# A nanobody against a putative zinc ribbon domain-containing protein

The target is a putative zinc ribbon domain-containing protein, or possibly one domain of it: MMKICIACGMPMSQAADFPDGDESKDYCVYCARPDGMMQSYPEKLEGTVAFLMRTQGFDEKAAREVAVRTLAQLPAWKAVRSE

The starting binder is a nanobody: QVQLQESGGGLVQPGGSLRLSCAASGFTFGDDDMYWVRQAPEKGLEWVSTIIADSTGTYYKDSVKGRFTVSRDNAKNTLYLQMNSLKPEDAAQYYCAKLAEYFGGGDENTNVFDYRGQGTQVTVSS

The predicted pose of the binder on its target:
């Protein structure tokens, strides 16, 4: 039985995938702040933009477009779009 | 199984043109945004262009804007890149790609592009 991170879509199959090993969370360690709380949308968006620019060579505009479209499909961020 | 196969590369003079094709199979092509990326020996992987699944949006790296045109034919499961006014800086191995179902928020082991073909070589020389 495998949980899917609501913030990035990553399958969470091991305790190490959860913040502080807390398997009651529905988001993964990479979407958590240092204190274990889930990142805000602006934090997740800017981190994703930076990741795409660093690892894939995207220009900022293109990275932002991909990040917005990708995050909009995830449960954690659907409410942000609907404002 | 997902397959992507690029073609249309070759040797051209500066200012010349090439049209790249990407034949897709093993998935519902029309549901996915598609990407052109390239890799030159002295550079890492470089995003070139994006086309949205329903063709409602196209995006280009600034250095190719106005010279390259991405398009798709969803009935033929084919992605295209028309490259005009080619420069030596455009020489690279070109790949078409689609995004992974997910990519983690900072782990460099995360695969951003789930599938890409073997690529097609574009060489620009006088």
């Amino acid at each position: 039985m495998m949980k899917i991170c609501i913030a990035c879509g990553m399958p969470m199959s091991q305790a190490a995938d959860f913040p502080d090993g807390d398997e009651s969370k529905d988001y993964c360690v990479y979407c958590a702040r240092p204190d274990g709380m889930m990142q805000s949308y602006p934090e997740k968006l800017e981190g994703t933009v930076a990741f795409l620019m660093r690892t894939q060579g995207f220009d900022e505009k293109a990275a932002r477009e991909v990040a917005v479209r990708t995050l909009a499909q995830l449960p954690a961020w659907k409410a942000v779009r609907s404002e | 199984q997902v397959q992507l196969q690029e073609s249309g590369g070759g040797l051209v003079q500066p200012g010349g043109s090439l049209r790249l094709s990407c034949a897709a199979s093993g998935f519902t092509f029309g549901d996915d945004d598609m990407y052109w990326v390239r890799q030159a020996p002295e550079k890492g992987l470089e995003w070139v262009s994006t086309i949205i699944a329903d063709s409602t949006g196209t995006y280009y790296k600034d250095s190719v804007k106005g010279r390259f045109t991405v398009s798709r034919d969803n009935a033929k499961n084919t992605l295209y890149l028309q490259m005009n006014s080619l420069k030596p800086e455009d020489a690279a191995q070109y790949y078409c790609a689609k995004l992974a179902e997910y990519f983690g928020g900072g782990d460099e082991n995360t695969n951003v592009f789930d599938y890409r073909g073997q690529g097609t070589q574009v060489t620009v020389s006088s």

The site centers on the target's helical residues F51, L52, Q56, V66 and R69, alongside its loop residues Y30 and F58 and its strand from G9 to P11. Numbering is sequential along each chain and follows no antibody scheme. All structures and outcomes here are computed predictions, and none is measured.

## D to E at position 33

D33, in the binder's CDR1, forms a salt bridge with target R69. What happens when the acid grows by one carbon?

Predicted binding is much weaker, and the mutant cannot be placed reliably on the target. Since the charge is unchanged, side-chain length probably matters.

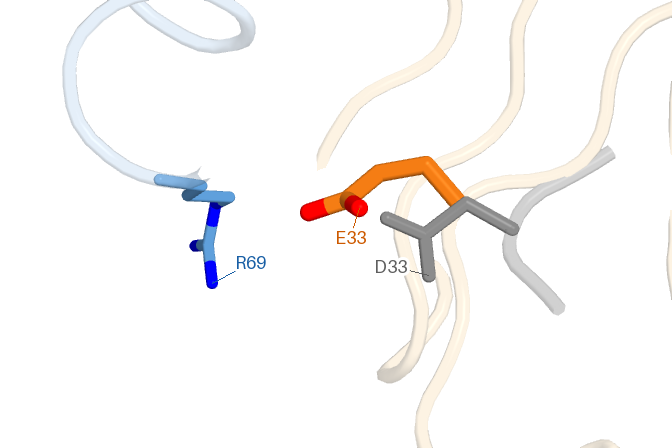
D to E at position 33 beside target R69, with the old side chain gray, the new one orange and the target blue. These views use one predicted model apiece and draw its polar contacts as dashes; the text counts only contacts that most of the models share.

## G to R at position 106 and D to Y at position 107

In CDR3, G106 grazes target F51 and R54, while D107 rests against target Y30 and hydrogen-bonds to it. How do two larger residues fare?

Predicted binding is about the same, so the parent stays. R106 reaches target M10, Y30 and the P11 backbone and pairs with target D17, while Y107 meets target M10. These gains may simply offset what is lost.

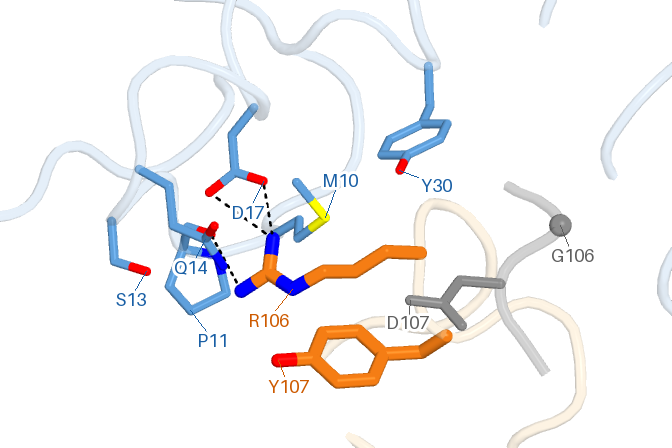
G to R at position 106 and D to Y at position 107 near target M10, D17 and Y30, with the parent overlaid on the new pose.

## G to N at position 105

The binder's G105 only brushes target Y30 and K44. What does a polar side chain do here?

It leaves predicted binding essentially unchanged and is not kept. N105 hydrogen-bonds to target K44 and leans on target F51, perhaps just repaying the cost of shedding water.

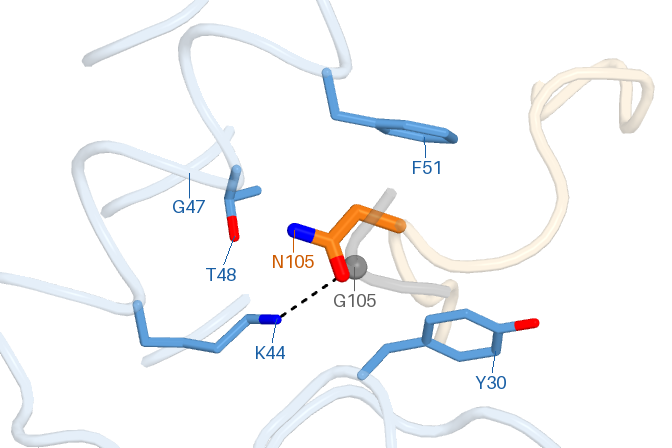
G to N at position 105 among target Y30, K44 and F51.

## I to F at position 52 and G to N at position 104

I52 in CDR2 lies against target R69, and G104 in CDR3 skims target F51. What follows from enlarging both?

Predicted binding is stronger, and this mutant becomes the parent. F52 stays on target R69, where a ring could suit the flat, charged end of arginine. N104 reaches target C8 and Y30. Either edit could be responsible.

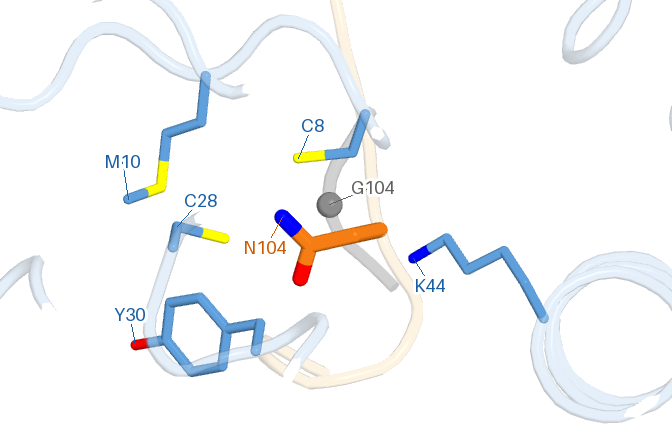
G to N at position 104 near target C8, M10 and Y30.

## L to N at position 99 and D to M at position 107

Within CDR3, L99 lightly touches target V66 and T70, and D107 now only grazes target Y30 and F51. What if the first turns polar and the second hydrophobic?

The result is far weaker predicted binding. N99 keeps a faint contact with target T70, and M107 settles on target Y30. The contacts do not explain the drop, though leucine may help support the loop.

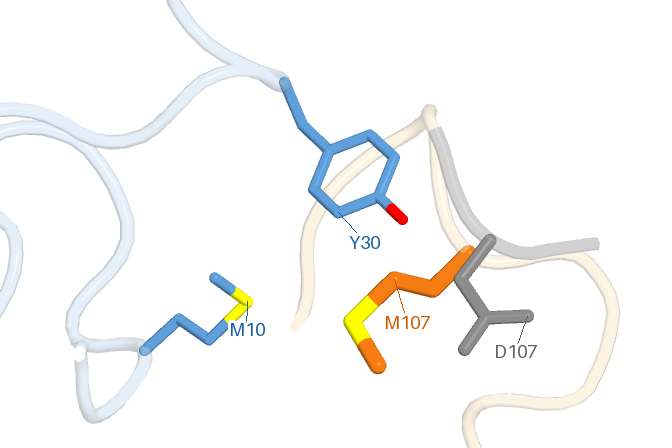
D to M at position 107 beside target M10 and Y30.

## Y to P at position 102 and E to D at position 108

The binder's Y102 covers target G9, M10 and P11, and its E108 pairs with target R54. How does CDR3 respond to a proline and a shorter acid?

Predicted binding weakens. D108 preserves the salt bridge, but P102 reaches only target G9, and binder N104 leaves target C8 and Y30. Lost strand coverage or a constrained backbone is plausible, although neither edit is isolated.

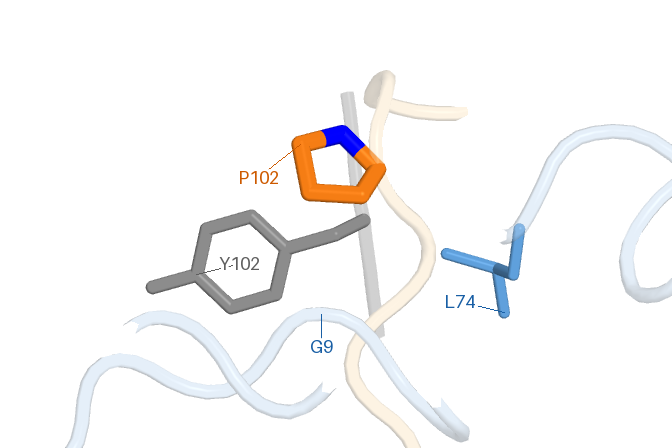
Y to P at position 102 near target G9 and L74, with the parent overlaid on the new pose.

## D to L at position 54 and F to Y at position 113

D54 in CDR2 scarcely reaches target R69, while F113 in CDR3 sits on target Q56 and F58. What comes of removing a charge and adding a hydroxyl?

Little changes in predicted binding, and the parent remains. L54 has no lasting contact and Y113 only brushes its partners. Elsewhere, binder F52 gains target V66 and binder Y59 gains target K61, possibly in compensation.

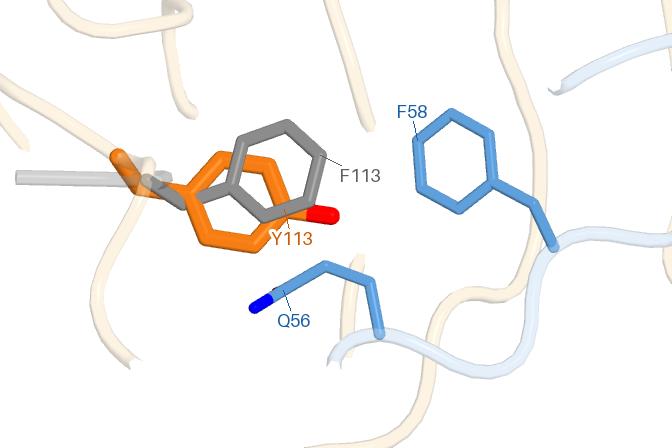
F to Y at position 113 beside target Q56 and F58.

## N to V at position 104

The binder's N104 rests on target C8 and Y30. Does it matter whether this side chain is polar?

Predicted binding holds about level, and N104 stays. V104 lies against target M10 and Y30, suggesting that a compact side chain can serve here without an amide.

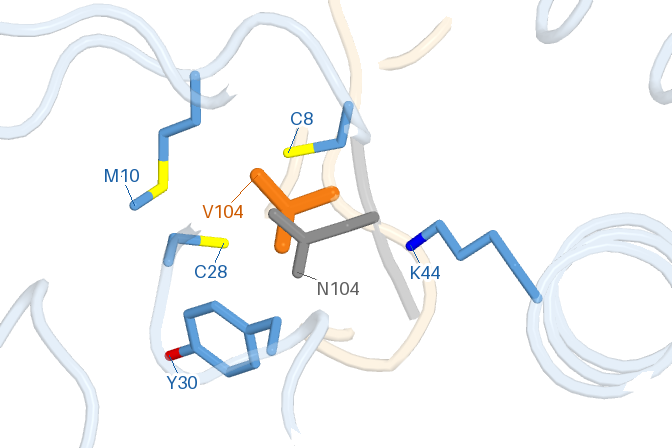
N to V at position 104 near target C8, M10 and Y30.

## D to A at position 114

D114, late in CDR3, makes no persistent contact with the target. What does trimming it do?

The mutant has stronger predicted binding and becomes the parent. A114 makes no lasting contact either, so the effect is presumably indirect, perhaps through loop shape or overall charge.

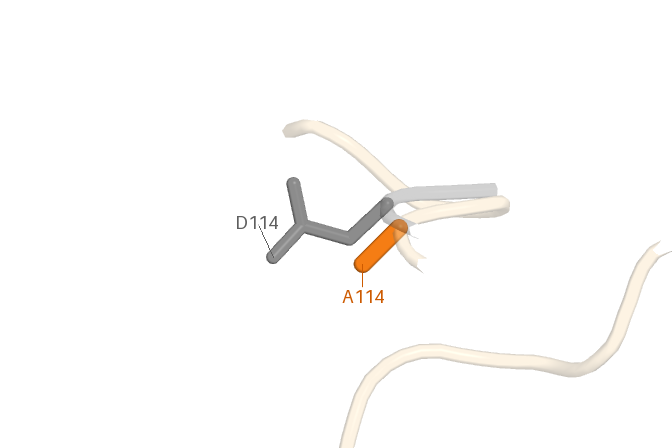
D to A at position 114, with no target residue close enough to draw.

## G to S at position 105 and F to G at position 113

The binder's G105 now skims target F51 and R54, and its F113 presses on target Q56 and F58. What if one gains a side chain as the other loses its own?

Predicted binding is weaker. S105 meets target G47 and F51, but G113 only grazes target F51 and Q56, and binder W47 shifts its backbone hydrogen bond from target Q56 to target G57. The missing ring may be the cause, but the edits are not separated.

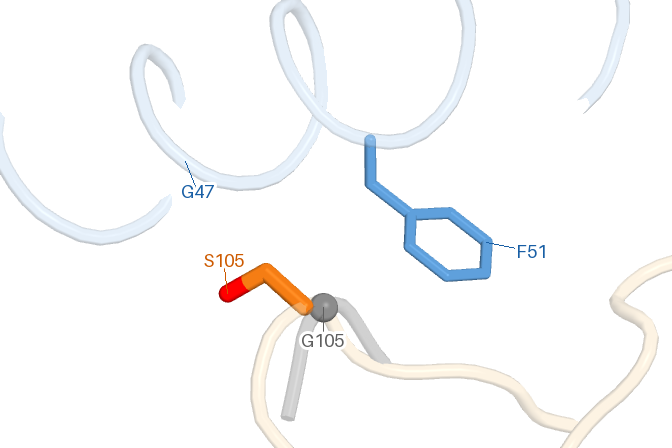
G to S at position 105 beside target G47 and F51.

## F to E at position 52 and V to Q at position 112

Binder F52 lies on target R69, and V112 in CDR3 nestles against target F51 and Q56. How do polar replacements fare?

They make predicted binding much weaker, and no dependable pose emerges. An acid might be expected to pair with arginine, but losing nonpolar surface at either position could outweigh that.

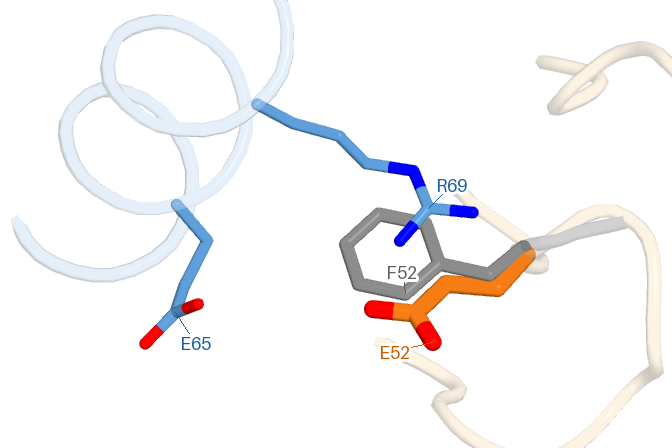
F to E at position 52 near target E65 and R69, with the mutant overlaid on the parent's pose.

## E to N at position 108

The binder's E108 forms a salt bridge with target R54. What happens with a shorter, neutral side chain?

Predicted binding strengthens, and the edit is carried forward. N108 hydrogen-bonds to target Y30. Binder T110 gains contact with target F51 and a backbone hydrogen bond to target Q56, while binder V112 reaches target L52. A better-seated loop seems worth more than the charge pair.

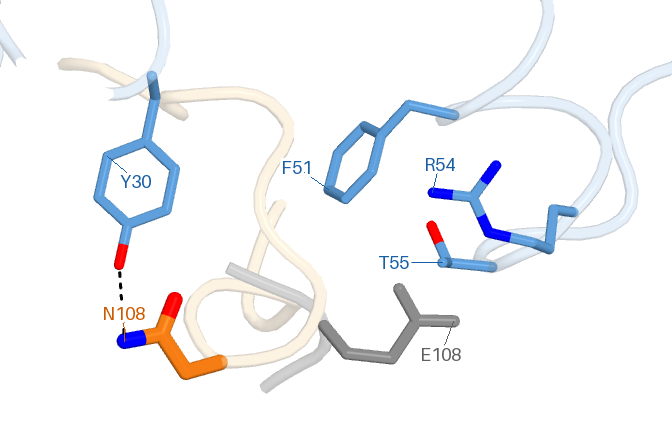
E to N at position 108 among target Y30, F51, R54 and T55.

## Y to S at position 35 and F to R at position 113

Y35 in CDR1 contacts target F58 and V66, and binder F113 contacts target Q56 and F58. What if a small residue and a charged one replace these rings?

Predicted binding is far weaker, with no trustworthy placement on the target. Both rings border target F58, so the pair of edits probably strips a hydrophobic patch of its partners.

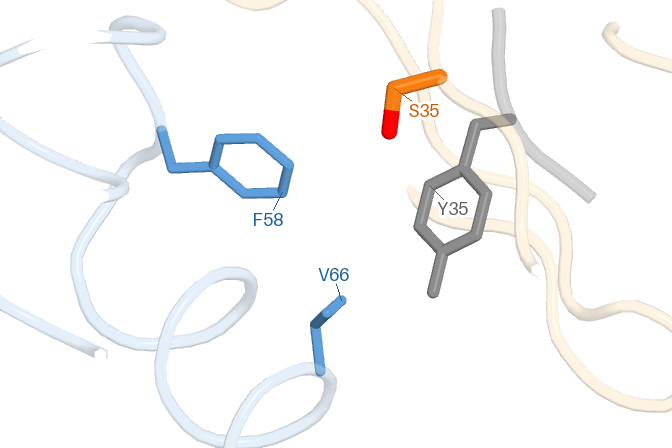
Y to S at position 35 with target F58 and V66.

## F to G at position 52 and Y to H at position 102

Binder F52 leans on target R69, and binder Y102 spans target G9 to P11. What is the effect of removing one ring and shrinking the other?

Much weaker predicted binding follows. G52 has no stable contact, H102 retains only target G9, and binder F103 loses target F51. Reduced coverage at either edited position could account for it.

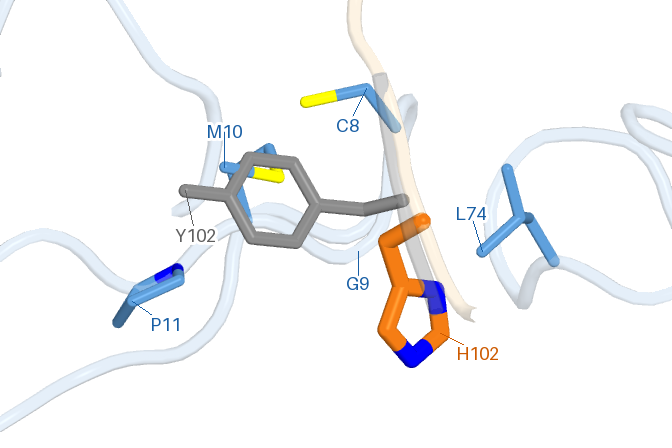
Y to H at position 102 near target G9, M10 and P11.

## V to Q at position 112

The binder's V112 now fits against target F51, L52 and Q56. What does glutamine do on its own?

This edit alone makes predicted binding far weaker. Q112 keeps only target F51, and binder T110 loses its hold on target F51 and Q56. A long polar side chain seems ill suited to this largely hydrophobic spot. That could also explain the earlier pairing with E52, whose own effect remains unknown.

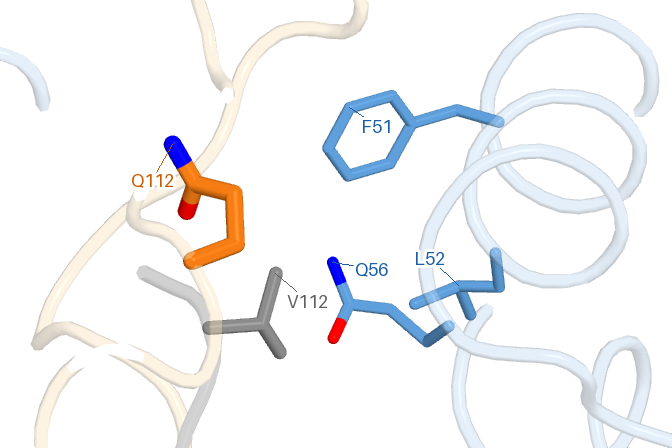
V to Q at position 112 among target F51, L52 and Q56.

## D to Q at position 54 and G to T at position 57

In this parent's CDR2, D54 forms a salt bridge with target R69, while G57 has no regular partner. What comes of neutralizing one and enlarging the other?

Predicted binding is stronger, and both edits pass into the parent. Neither new residue touches the target consistently, though binder Y59 gains target K61. A shift in CDR2 shape is possible, but the contacts assign credit to neither edit.

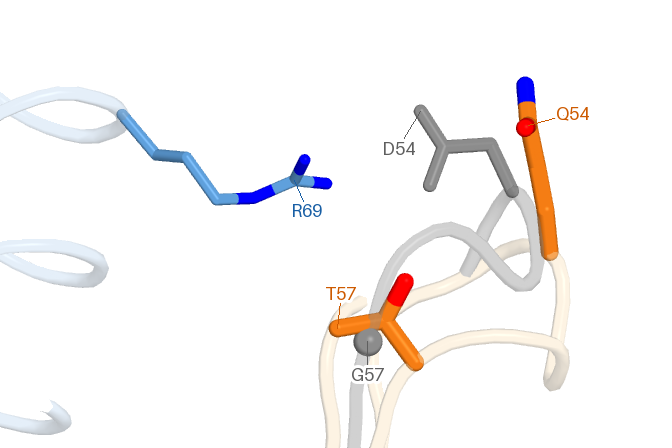
D to Q at position 54 and G to T at position 57, with target R69.

## Y to D at position 35

Binder Y35 lies across target F58 and V66. How does an acid fare in its place?

Predicted binding becomes much weaker. D35 hardly reaches target F58, and binder N104 loses target M10 and K44. A short, charged side chain is probably a poor match for this nonpolar surface, consistent with the mutant that carries S35.

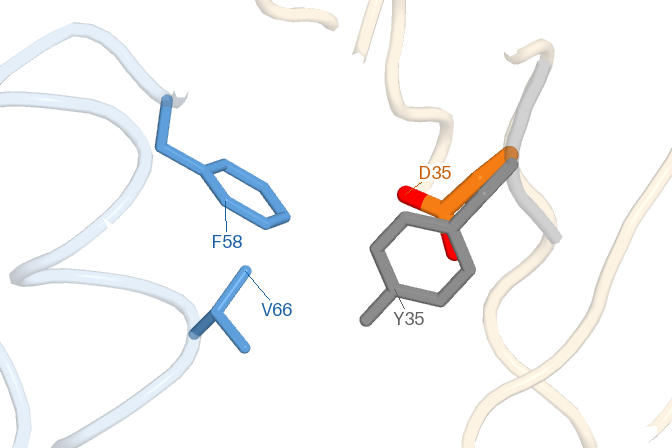
Y to D at position 35 beside target F58 and V66.

## N to R at position 104

Binder N104 now touches target M10 and Y30 and makes a backbone hydrogen bond to target K44. What does a long, positive side chain do?

It weakens predicted binding. R104 holds only target M10, and salt bridges to target R54 and D59 disappear elsewhere. Since valine is tolerated, the likely trouble is arginine's length or its charge near target K44.

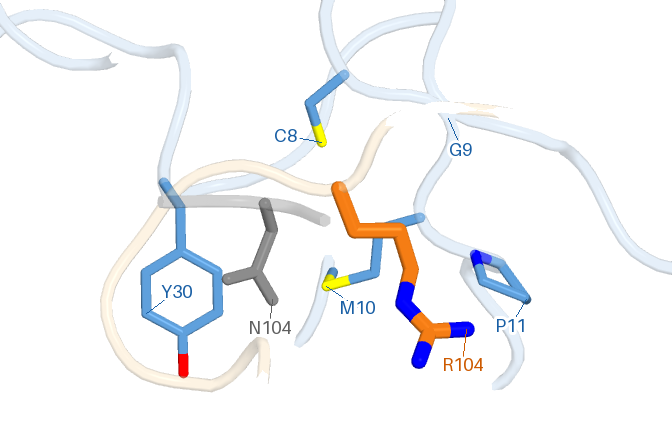
N to R at position 104 near target C8, M10 and Y30.

## Y to E at position 59 and G to F at position 105

Y59 in CDR2 runs along target K61, A62 and E65, while binder G105 brushes target F51 and R54. What if one position gives up a ring and the other acquires one?

Predicted binding is far weaker. E59 pairs with target K61 but sits near the like charge of target E65. F105 spreads over target C8, Y30, K44, T48 and F51, while the binder's own K61 loses target G57 and D59. Repulsion, the lost tyrosine or crowding in CDR3 could each outweigh the added contacts.

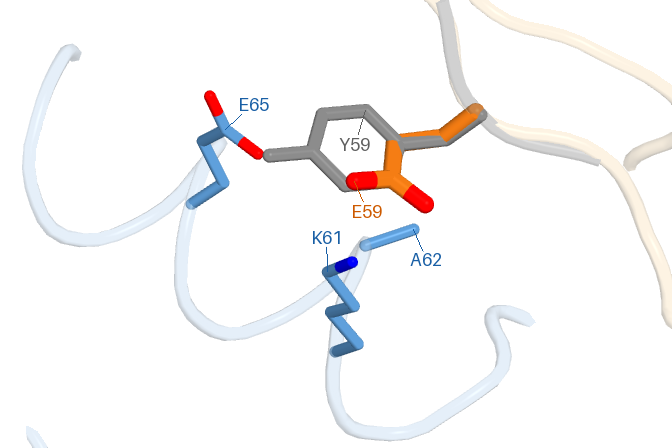
Y to E at position 59 beside target K61, A62 and E65.

## What this target wants from a binder

The best design carries F52, Q54, T57, N104, N108 and A114, and its predicted binding is much stronger than that of the start: QVQLQESGGGLVQPGGSLRLSCAASGFTFGDDDMYWVRQAPEKGLEWVSTIFAQSTTTYYKDSVKGRFTVSRDNAKNTLYLQMNSLKPEDAAQYYCAKLAEYFNGGDNNTNVFAYRGQGTQVTVSS

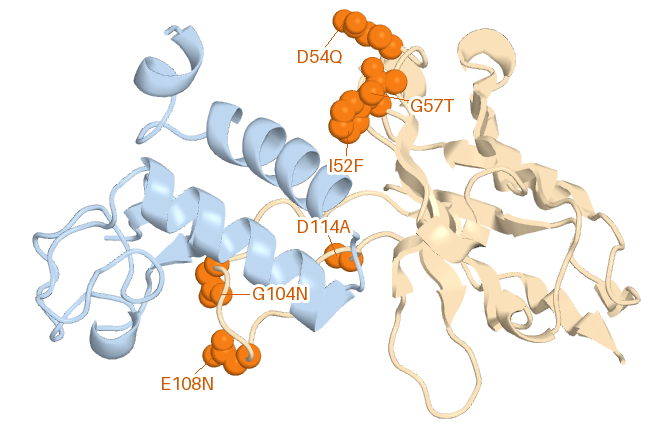
The final complex, with the target pale blue, the binder pale orange and the side chains that differ from the start as orange spheres.

The predictions favor aromatic and compact hydrophobic residues at the center of the interface. The clearest cases are binder Y35 on target F58 and V66, and binder V112 on target F51 and L52. Paired edits also suggest keeping rings at binder positions 52, 59, 102 and 113, facing target R69, E65, M10 and F58 respectively. Binder W47 and F103 make broad contacts but are never varied.

Around that center, the modelled preference is for short side chains: aspartate at binder position 33 for target R69, asparagine at 108 for target Y30, and asparagine or valine at 104. The acids at binder positions 54 and 114 appear dispensable.

The predictions argue against lengthening binder D33, putting an acid at 35 or glutamine at 112, placing arginine at 104, and giving up an established aromatic contact for a new salt bridge.